Engineer: The target is a carrier domain-containing protein from Micromonospora: MPTRPELESMLTRLWSEKLNVTPIGVEDNFFALGGDSLLAADLLMDLYDRLGVEVDAAVLFLKPTIAELVDEVLAS

The starting antibody Fv, with heavy (HC) and light (LC) chains each numbered sequentially, is: VH: QVQLVQSGAEVKKPGASVKVSCKAFGYTFRNYLIHWVRQAPGQGLEWVGWIYPREGLTNYAQKFQGRVTMTRDTSISTAYMELSRLRSDDTAVYYCARLIVPVQALGIWGQGTMVTVSS VL: DIQMTQSPSSVSASVGDRVTIACRASESFRNGFNWYQQRPGKAPQLLIYALIILVSGVPSRFSGSGSGTDFTLTINSLQPEDFATYYCQQDDIFFVTFGGGTKLEIK

Co-folded model of the target and the binder:
């Protein structure tokens, strides 16, 4: 399991790639930056492929920031 | 193997309440929403709501606001749906279901619990 | 609330036929669009998610398509095991809405 800084760095890159936005802050809301359910699913598929971690897609809607998603991943 | 196993059939009178259970196996229960979906005999699927077990957060369809309560006990990986002030048109099979990773799609379903409300 | 309208409500077809089922959303929103198969007496099973992606183990004769508010499920070369009811579903963040269903009867 990667550390929090490693997860934040990885997710910042994934968010920037999926949203085509820079810079990305760990408190930025994925959906406020132009994310949608298809981009969310694609992001979570990449997370699963890289780490084997399953995150329910609806959790991203409840907790839409990198910091929150890292909390969910580490609490797994 | 990921699996949801529900409590047995119930027969109730109008005005009563029913509490259906849904026990999860093969995954980390607290990490996934549990949805409840019902189906009246010969009818389509109707979403009732969801619970996020980690925090106990719920979201109910407008039709059921004020009559449905969803709870969970994470120590036994079990979700509950309670429907109060039952009427005959609440007669249905009640399913619990979970999304599959990574999408908002209900890929894992319990076997269903028949609730019959008859006067 | 989004409403999902499926058509037809039922269809009879023969083994080997091509069948198309339509679903229309009352409005666009953030997408989660899925198809489910329900065999008599069984719980629904996810068939297609994200418009076009087949669940592992679903035969390639099933396909999904659509855009905007109009979506279709197609079954090429219908088989006896495809006798079931099919539901479309839209999931917009916190809410789930199903279509009314299409019952497929095999002649």
């Amino acid at each position: 399991m990667p550390t929090r800084p490693e997860l934040e760095s990885m997710l910042t890159r994934l968010w920037s790639e999926k949203l085509n936005v820079t810079p990305i802050g760990v408190e930025d809301n994925f959906f406020a930056l132009g994310g949608d359910s298809l981009l969310a699913a694609d992001l979570l598929m990449d997370l699963y492929d890289r780490l084997g971690v399953e995150v329910d897609a609806a959790v991203l809607f409840l907790k839409p920031t990198i910091a929150e998603l890292v909390d969910e991943v580490l609490a797994s | 193997q990921v699996q949801l196993v529900q409590s047995g059939a119930e027969v109730k009178k109008p005005g009563a309440s029913v509490k259906v259970s849904c026990k999860a196996f093969g995954y980390t229960f607290r990490n996934y929403l549990i949805h409840w979906v019902r189906q009246a005999p010969g009818q389509g699927l109707e979403w009732v709501g969801w619970i996020y077990p980690r925090e106990g957060l719920t979201n109910y369809a407008q039709k059921f606001q004020g009559r449905v309560t969803m709870t969970r006990d994470t120590s036994i990986s079990t979700a509950y749906m309670e429907l109060s002030r039952l009427r005959s048109d609440d007669t249905a099979v009640y399913y619990c279901a979970r999304l599959i990773v990574p999408v908002q799609a209900l890929g894992i379903w319990g076997q269903g619990t028949m609730v019959t409300v008859s006067s | 609330d989004i409403q999902m309208t499926q058509s037809p409500s039922s269809v009879s077809a023969s083994v080997g036929d091509r069948v198309t089922i339509a679903c229309r959303a009352s409005e666009s929103f953030r997408n989660g669009f899925n198809w489910y198969q329900q065999r008599p007496g069984k719980a629904p099973q996810l068939l297609i998610y994200a418009l076009i992606i087949l669940v592992s183990g679903v035969p390639s004769r099933f396909s999904g398509s659509g855009s905007g508010t109009d979506f279709t499920l197609t079954i090429n070369s219908l088989q006896p095991e495809d006798f079931a009811t099919y539901y479309c579903q839209q999931d917009d963040i916190f809410f789930v809405t199903f279509g009314g269903g299409t019952k497929l009867e095999i002649k």

Analyst: All structures and outcomes here are computed predictions, not measurements, and real binding may differ.

Engineer: Does HC Glu55→Trp, in CDR-H2, improve recognition of the target?

Analyst: No, predicted recognition worsens. HC Glu55 forms a salt bridge with target Lys63, though it also lies near the like-charged target Glu72. The mutant has no reliable pose, but losing that bridge or adding bulk may be the cost. The starting sequence remains the working design.

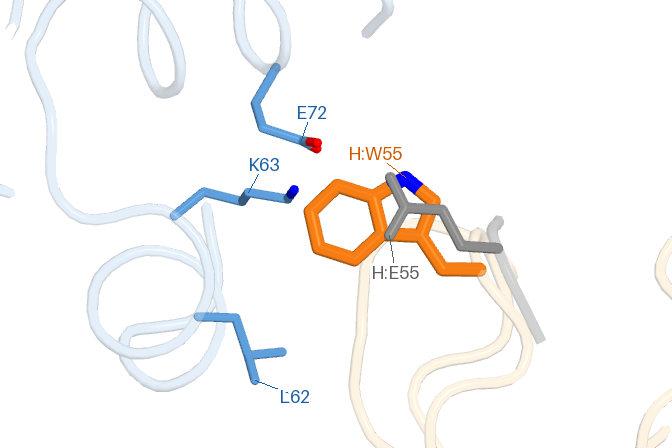
HC Glu55→Trp, with the old side chain gray, the new one orange, and target Leu62, Lys63 and Glu72 blue. The close-ups each come from a single predicted structure, whose polar contacts are dashed; the text follows the consensus of the predictions, so the two can differ.

Engineer: Is binding worse or better with HC Val101→Lys, in CDR-H3?

Analyst: Worse, by prediction. The valine rests against target Glu54. Lysine could in principle pair with that acid, but no dependable pose emerges to support this. Valine stays.

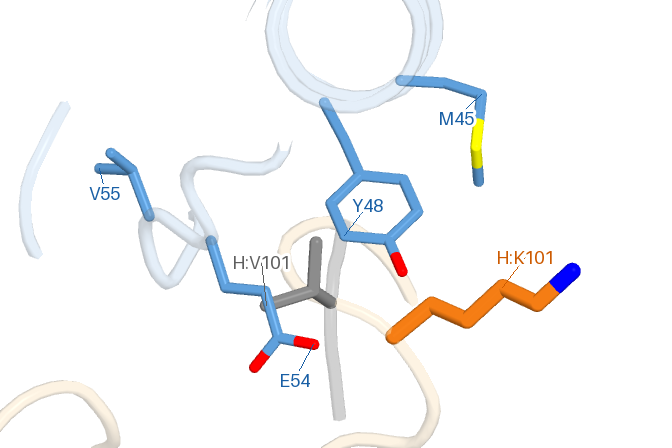
HC Val101→Lys with target Met45, Tyr48 and Glu54.

Engineer: Choose one label for HC Leu33→His in CDR-H1 plus LC Ile93→Leu in CDR-L3: beneficial, detrimental or neutral.

Analyst: Detrimental in the model, so neither is kept. HC Leu33 touches target Ala58, and LC Ile93 touches target Phe61. Either swap could disturb this nonpolar packing, but the mutant's placement is uncertain.

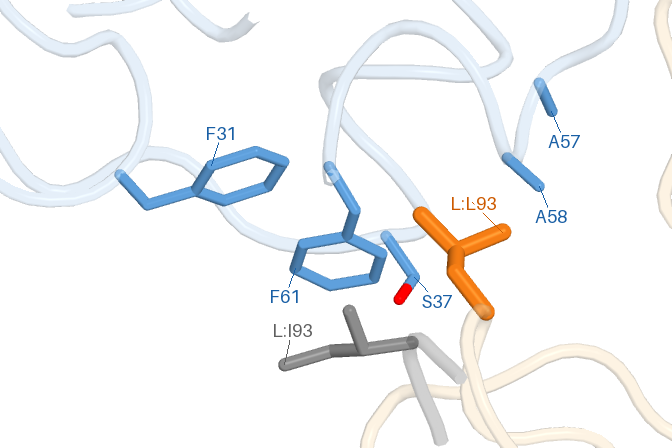
LC Ile93→Leu with target Ala57, Ala58 and Phe61.

Engineer: Is HC Pro102→Leu, in CDR-H3, a downgrade from the working design?

Analyst: No, essentially a lateral move in predicted binding. Proline contacts target Met45, and leucine also reaches target Leu44. The extra contact brings no clear gain, so the swap is not adopted.

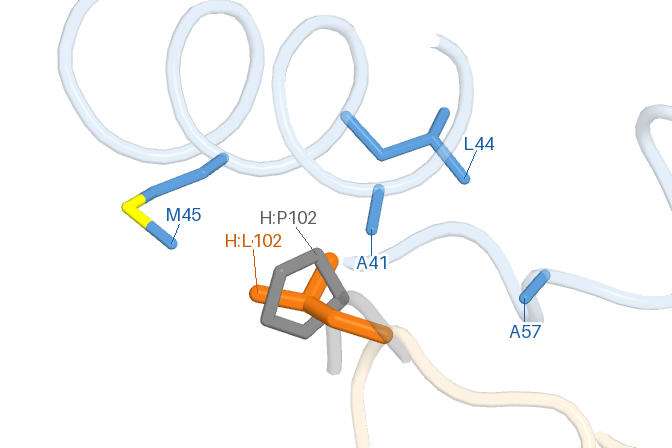
HC Pro102→Leu with target Leu44 and Met45.

Engineer: What would you expect HC Pro102→Tyr with HC Gln104→Val, both in CDR-H3, to do to binding?

Analyst: Probably strengthen it greatly, and this becomes the working design. Where proline met only target Met45, tyrosine spans target Ala41, Leu44, Met45 and Tyr48, a hydrophobic helical face that plausibly suits a broad ring. Valine keeps glutamine's contact with target Phe61 but not Ala57. LC Asn31 now also meets target Phe61, while HC Val101 leaves target Glu54. Neither swap can take sole credit.

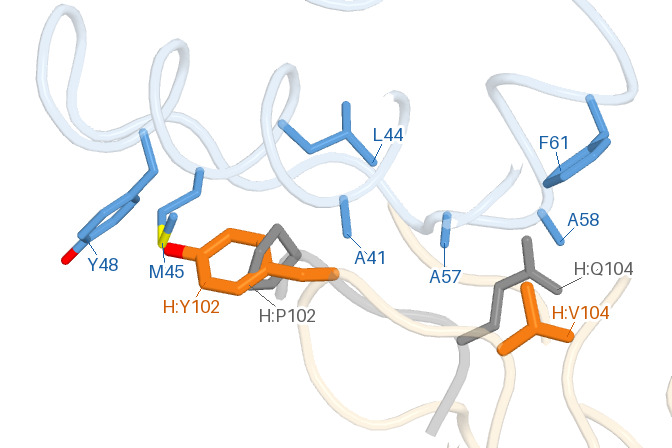
HC Pro102→Tyr and HC Gln104→Val with target Ala41, Leu44, Met45, Tyr48 and Phe61.

Engineer: What's the effect of HC Leu99→Asp in CDR-H3 with LC Ile93→Gly?

Analyst: Positive, as predicted binding goes, and both carry forward. Leucine only grazes target Asp56 and Ala58, whereas aspartate sits against target Asp56 despite their like charges. Isoleucine leans on target Ala58 and Phe61, whereas glycine just brushes target Phe61 and Leu62. Those changes hardly explain a gain. However, HC Val104 picks up target Ala57 and Ala58, so less bulk may let CDR-H3 settle closer.

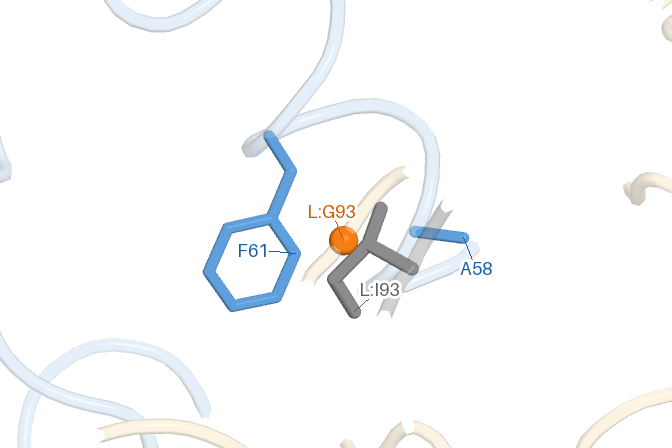
LC Ile93→Gly with target Ala58 and Phe61.

Engineer: Does HC Tyr32→Arg in CDR-H1 with HC Arg54→Lys in CDR-H2 improve recognition?

Analyst: No, predicted recognition worsens sharply, and both are dropped. HC Tyr32 hydrogen-bonds to target Glu54 and lies against it and target Asp56; arginine forms salt bridges with both. Lysine keeps HC Arg54's bridge to target Glu72 but not its contact with target Ala75. HC Asn31 also loses its bond to the target Glu54 backbone, and HC Asp99 its packing against target Asp56. New charge pairs apparently cannot replace the earlier fit.

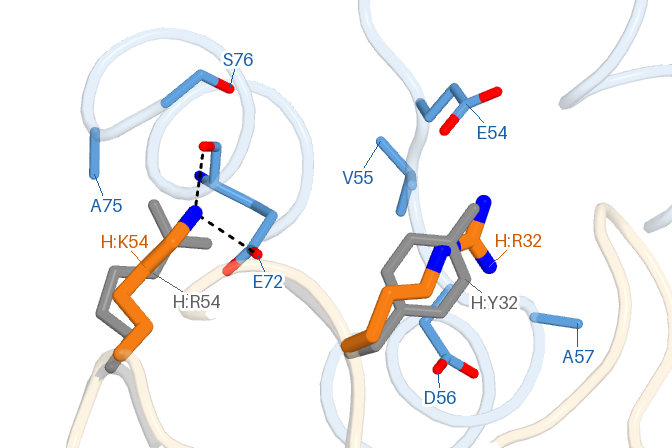
HC Tyr32→Arg and HC Arg54→Lys with target Glu54, Asp56, Glu72 and Ala75.

Engineer: Is binding worse or better with HC Tyr52→Val and HC Arg54→Tyr, both in CDR-H2?

Analyst: Far worse in the model, so the working design stands. HC Tyr52 contacts target Val59 and hydrogen-bonds to target Glu72, which HC Arg54 also holds by a salt bridge. The mutant cannot be placed reliably, perhaps because that acid loses both partners.

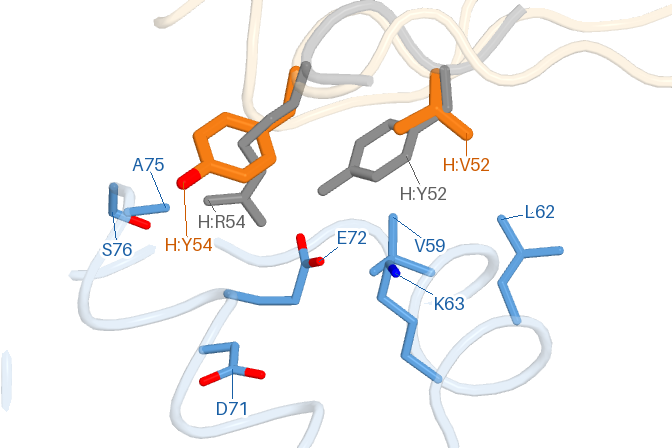
HC Tyr52→Val and HC Arg54→Tyr, overlaid on the earlier pose, with target Val59, Glu72 and Ala75.

Engineer: Is HC Tyr52→Asn with HC Arg54→Tyr beneficial, detrimental or neutral?

Analyst: Strongly detrimental by prediction, and not kept. Asparagine can hydrogen-bond, but may be too short to replace tyrosine against target Val59 and Glu72. The arginine's charge is gone too, and there is no trustworthy pose to examine.

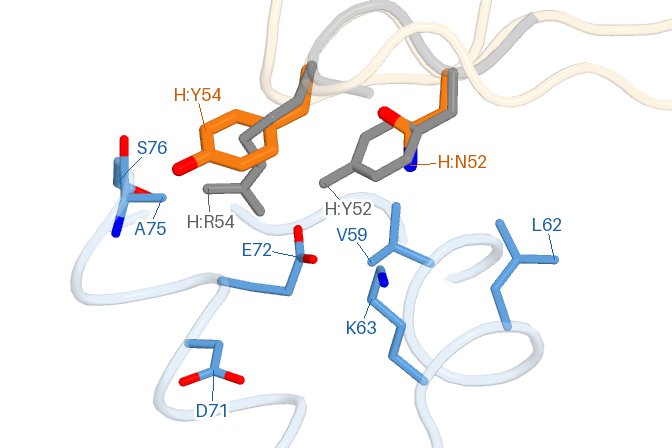
HC Tyr52→Asn and HC Arg54→Tyr, overlaid on the earlier pose, with target Val59, Glu72 and Ala75.

Engineer: Should HC Tyr52→Asn with HC Val104→Ile count as a downgrade?

Analyst: Yes, a large predicted downgrade, so both are discarded. The pose is unresolved even with HC Arg54 intact. That casts suspicion on losing the tyrosine, although isoleucine could also crowd the spot where valine meets target Ala57, Ala58 and Phe61.

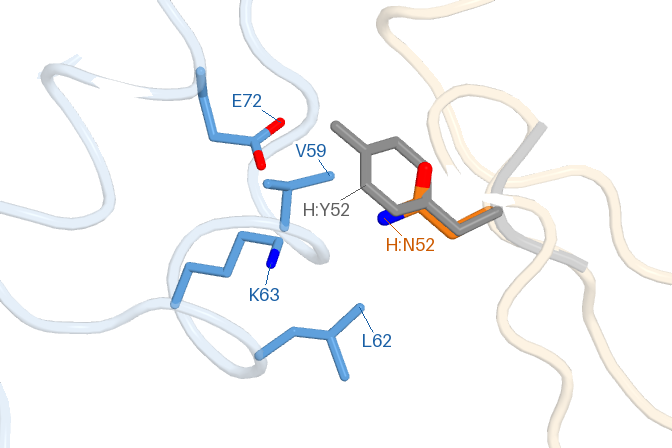
HC Tyr52→Asn, overlaid on the earlier pose, with target Val59 and Glu72.

Engineer: What would you expect from HC Tyr52→Ile together with LC Asn31→Gln in CDR-L1?

Analyst: Probably much weaker binding, and neither is retained. Isoleucine cannot supply tyrosine's hydrogen bond to target Glu72, and glutamine lengthens a side chain already touching target Phe61. Without a dependable pose, either remains a possible cause.

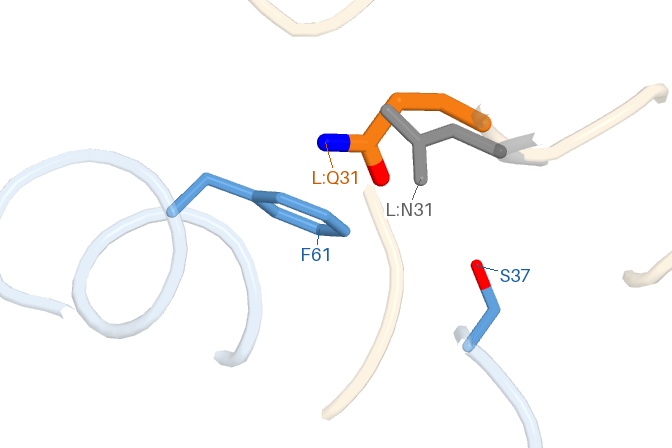
LC Asn31→Gln, overlaid on the earlier pose, with target Ser37 and Phe61.

Engineer: Briefly, what's the effect of HC Tyr32→Pro with LC Gly93→Arg?

Analyst: Negative, heavily so in the prediction, and both are set aside. Proline removes the ring that meets target Glu54 and Asp56, and restricts the backbone. Arginine adds bulk and charge where glycine skims target Phe61 and Leu62. Both could hurt, but the mutant's arrangement is unclear.

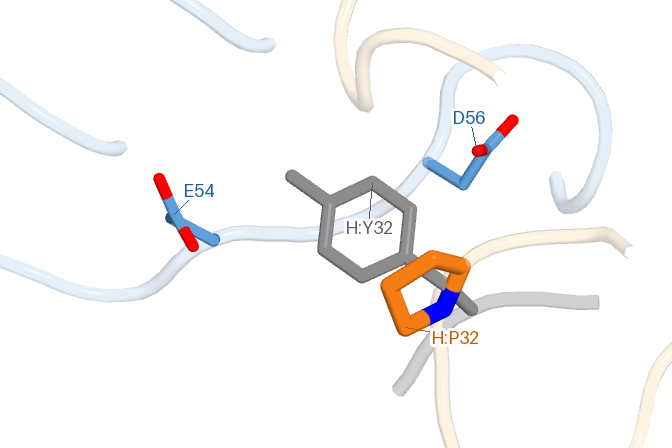
HC Tyr32→Pro with target Glu54 and Asp56.

Engineer: Does HC Asn31→Asp in CDR-H1 with LC Arg30→Leu in CDR-L1 improve recognition?

Analyst: No, modelled recognition falls steeply, and the working design is unchanged. HC Asn31 hydrogen-bonds to the target Glu54 backbone, while LC Arg30 scarcely reaches target Ser37. Aspartate lacks the amide donor and brings negative charge to an acidic loop, a plausible cause, though no firm pose supports it.

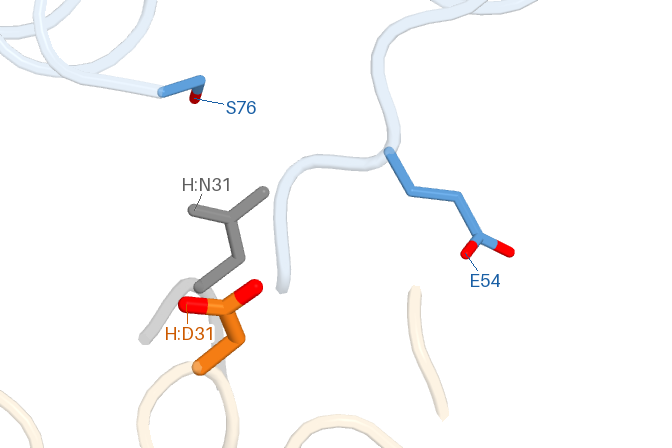
HC Asn31→Asp with target Glu54 and Ser76.

Engineer: Is binding worse or better when HC Asn31→Asp comes with HC Glu55→Met?

Analyst: Predicted to be far worse, so neither stays. The same amide is lost, now along with the salt bridge to target Lys63, and the pose is again uncertain. HC Asp31 is a shared suspect, but neither mutant isolates it.

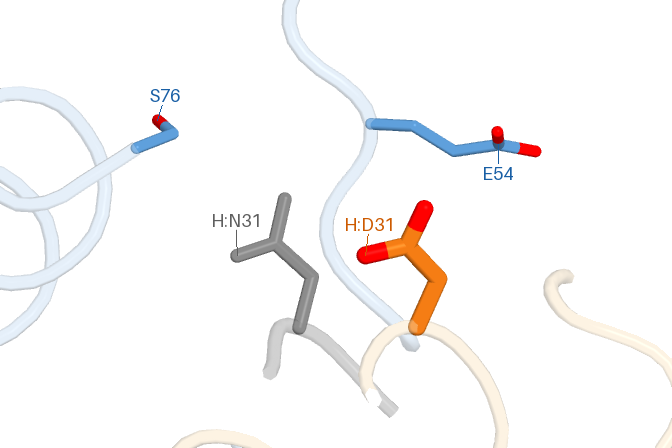
HC Asn31→Asp beside target Glu54 and Ser76.

Engineer: Which label fits HC Tyr52→Met with LC Asn31→Ile: beneficial, detrimental or neutral?

Analyst: Detrimental by a wide computed margin, and both are rejected. Methionine might cover target Val59, and isoleucine might suit target Phe61, yet no convincing pose appears. Hydrophobicity alone seems insufficient, perhaps because tyrosine's bond to target Glu72 is missing.

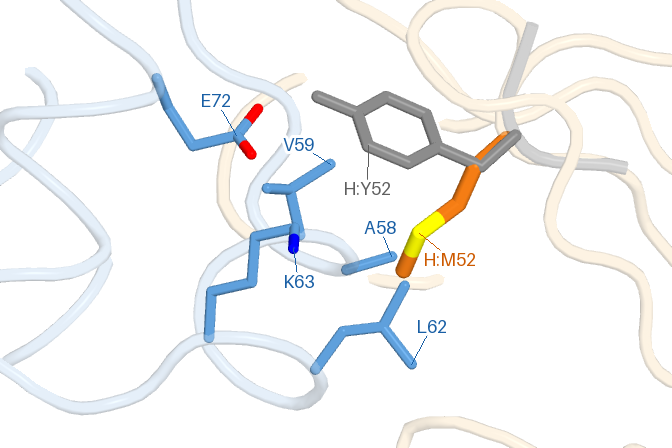
HC Tyr52→Met, overlaid on the earlier pose, with target Val59, Leu62 and Glu72.

Engineer: Is HC Arg30→Asn, in CDR-H1, a downgrade from the working design?

Analyst: No, a predicted upgrade, and it carries forward. Arginine hydrogen-bonds to the backbone of target Ala75, whereas asparagine has no consistent contact with the target. The gain belongs to this single swap, but the contacts do not explain it.

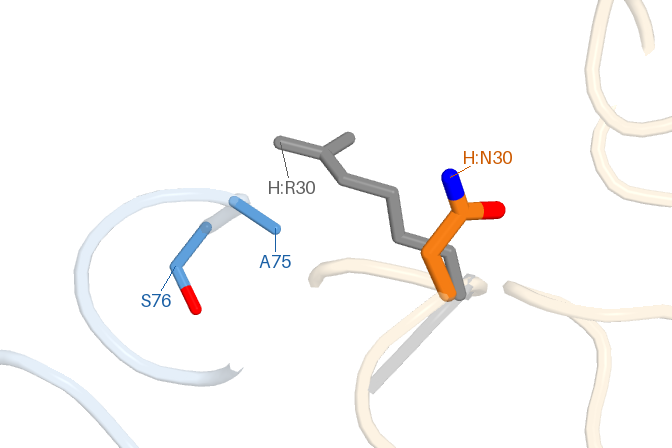
HC Arg30→Asn with target Ala75 and Ser76.

Engineer: What would you expect HC Asp99→Arg with HC Tyr102→Ile to do to binding?

Analyst: Probably weaken it greatly, so neither is adopted. Arginine replaces the like-charge pairing with a salt bridge to target Asp56, which HC Leu33 now also packs against. But isoleucine, while keeping target Ala41, Leu44 and Met45, misses target Tyr48, and HC Val104 loses target Ala57, Ala58 and Phe61. The lost packing seems to outweigh the bridge, though either swap could be responsible.

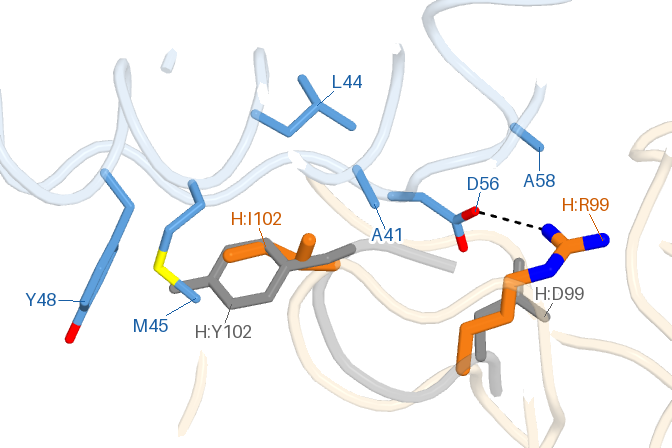
HC Asp99→Arg and HC Tyr102→Ile with target Leu44, Met45, Tyr48 and Asp56.

Engineer: Which design is best overall?

Analyst: The predicted best, far ahead of the start, carries HC Arg30→Asn, HC Leu99→Asp, HC Pro102→Tyr, HC Gln104→Val and LC Ile93→Gly: VH: QVQLVQSGAEVKKPGASVKVSCKAFGYTFNNYLIHWVRQAPGQGLEWVGWIYPREGLTNYAQKFQGRVTMTRDTSISTAYMELSRLRSDDTAVYYCARDIVYVVALGIWGQGTMVTVSS VL: DIQMTQSPSSVSASVGDRVTIACRASESFRNGFNWYQQRPGKAPQLLIYALIILVSGVPSRFSGSGSGTDFTLTINSLQPEDFATYYCQQDDGFFVTFGGGTKLEIK

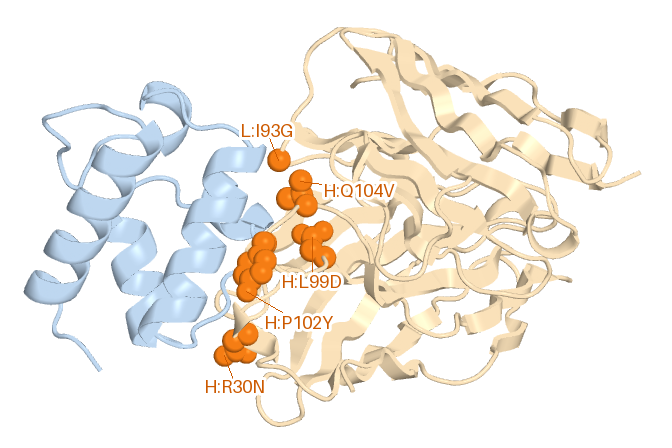
The final complex, with the target pale blue, the binder pale orange and side chains that differ from the start as orange spheres.

Engineer: What does this target want from a binder?

Analyst: The predictions favor covering its hydrophobic helices: an aromatic HC Tyr102 across target Ala41, Leu44, Met45 and Tyr48, with a compact HC Val104 on target Ala57, Ala58 and Phe61. Around them, HC Leu33 meets target Ala58, LC Asn31 meets target Phe61, and HC Trp50 and LC Phe94 cover target Leu62.

They also favor keeping the polar contacts: the HC Asn31 amide and HC Tyr32 at target Glu54, HC Tyr52 and positive HC Arg54 at target Glu72, and negative HC Glu55 at target Lys63. Asparagine is preferred to arginine at HC position 30, and HC Asp99 and LC Gly93 are favored as a pair.

They argue against replacing HC Tyr32 or HC Tyr52, making HC Asn31 acidic, or gaining salt bridges at the expense of packing. Those warnings come from paired swaps, so each residue's share remains an inference.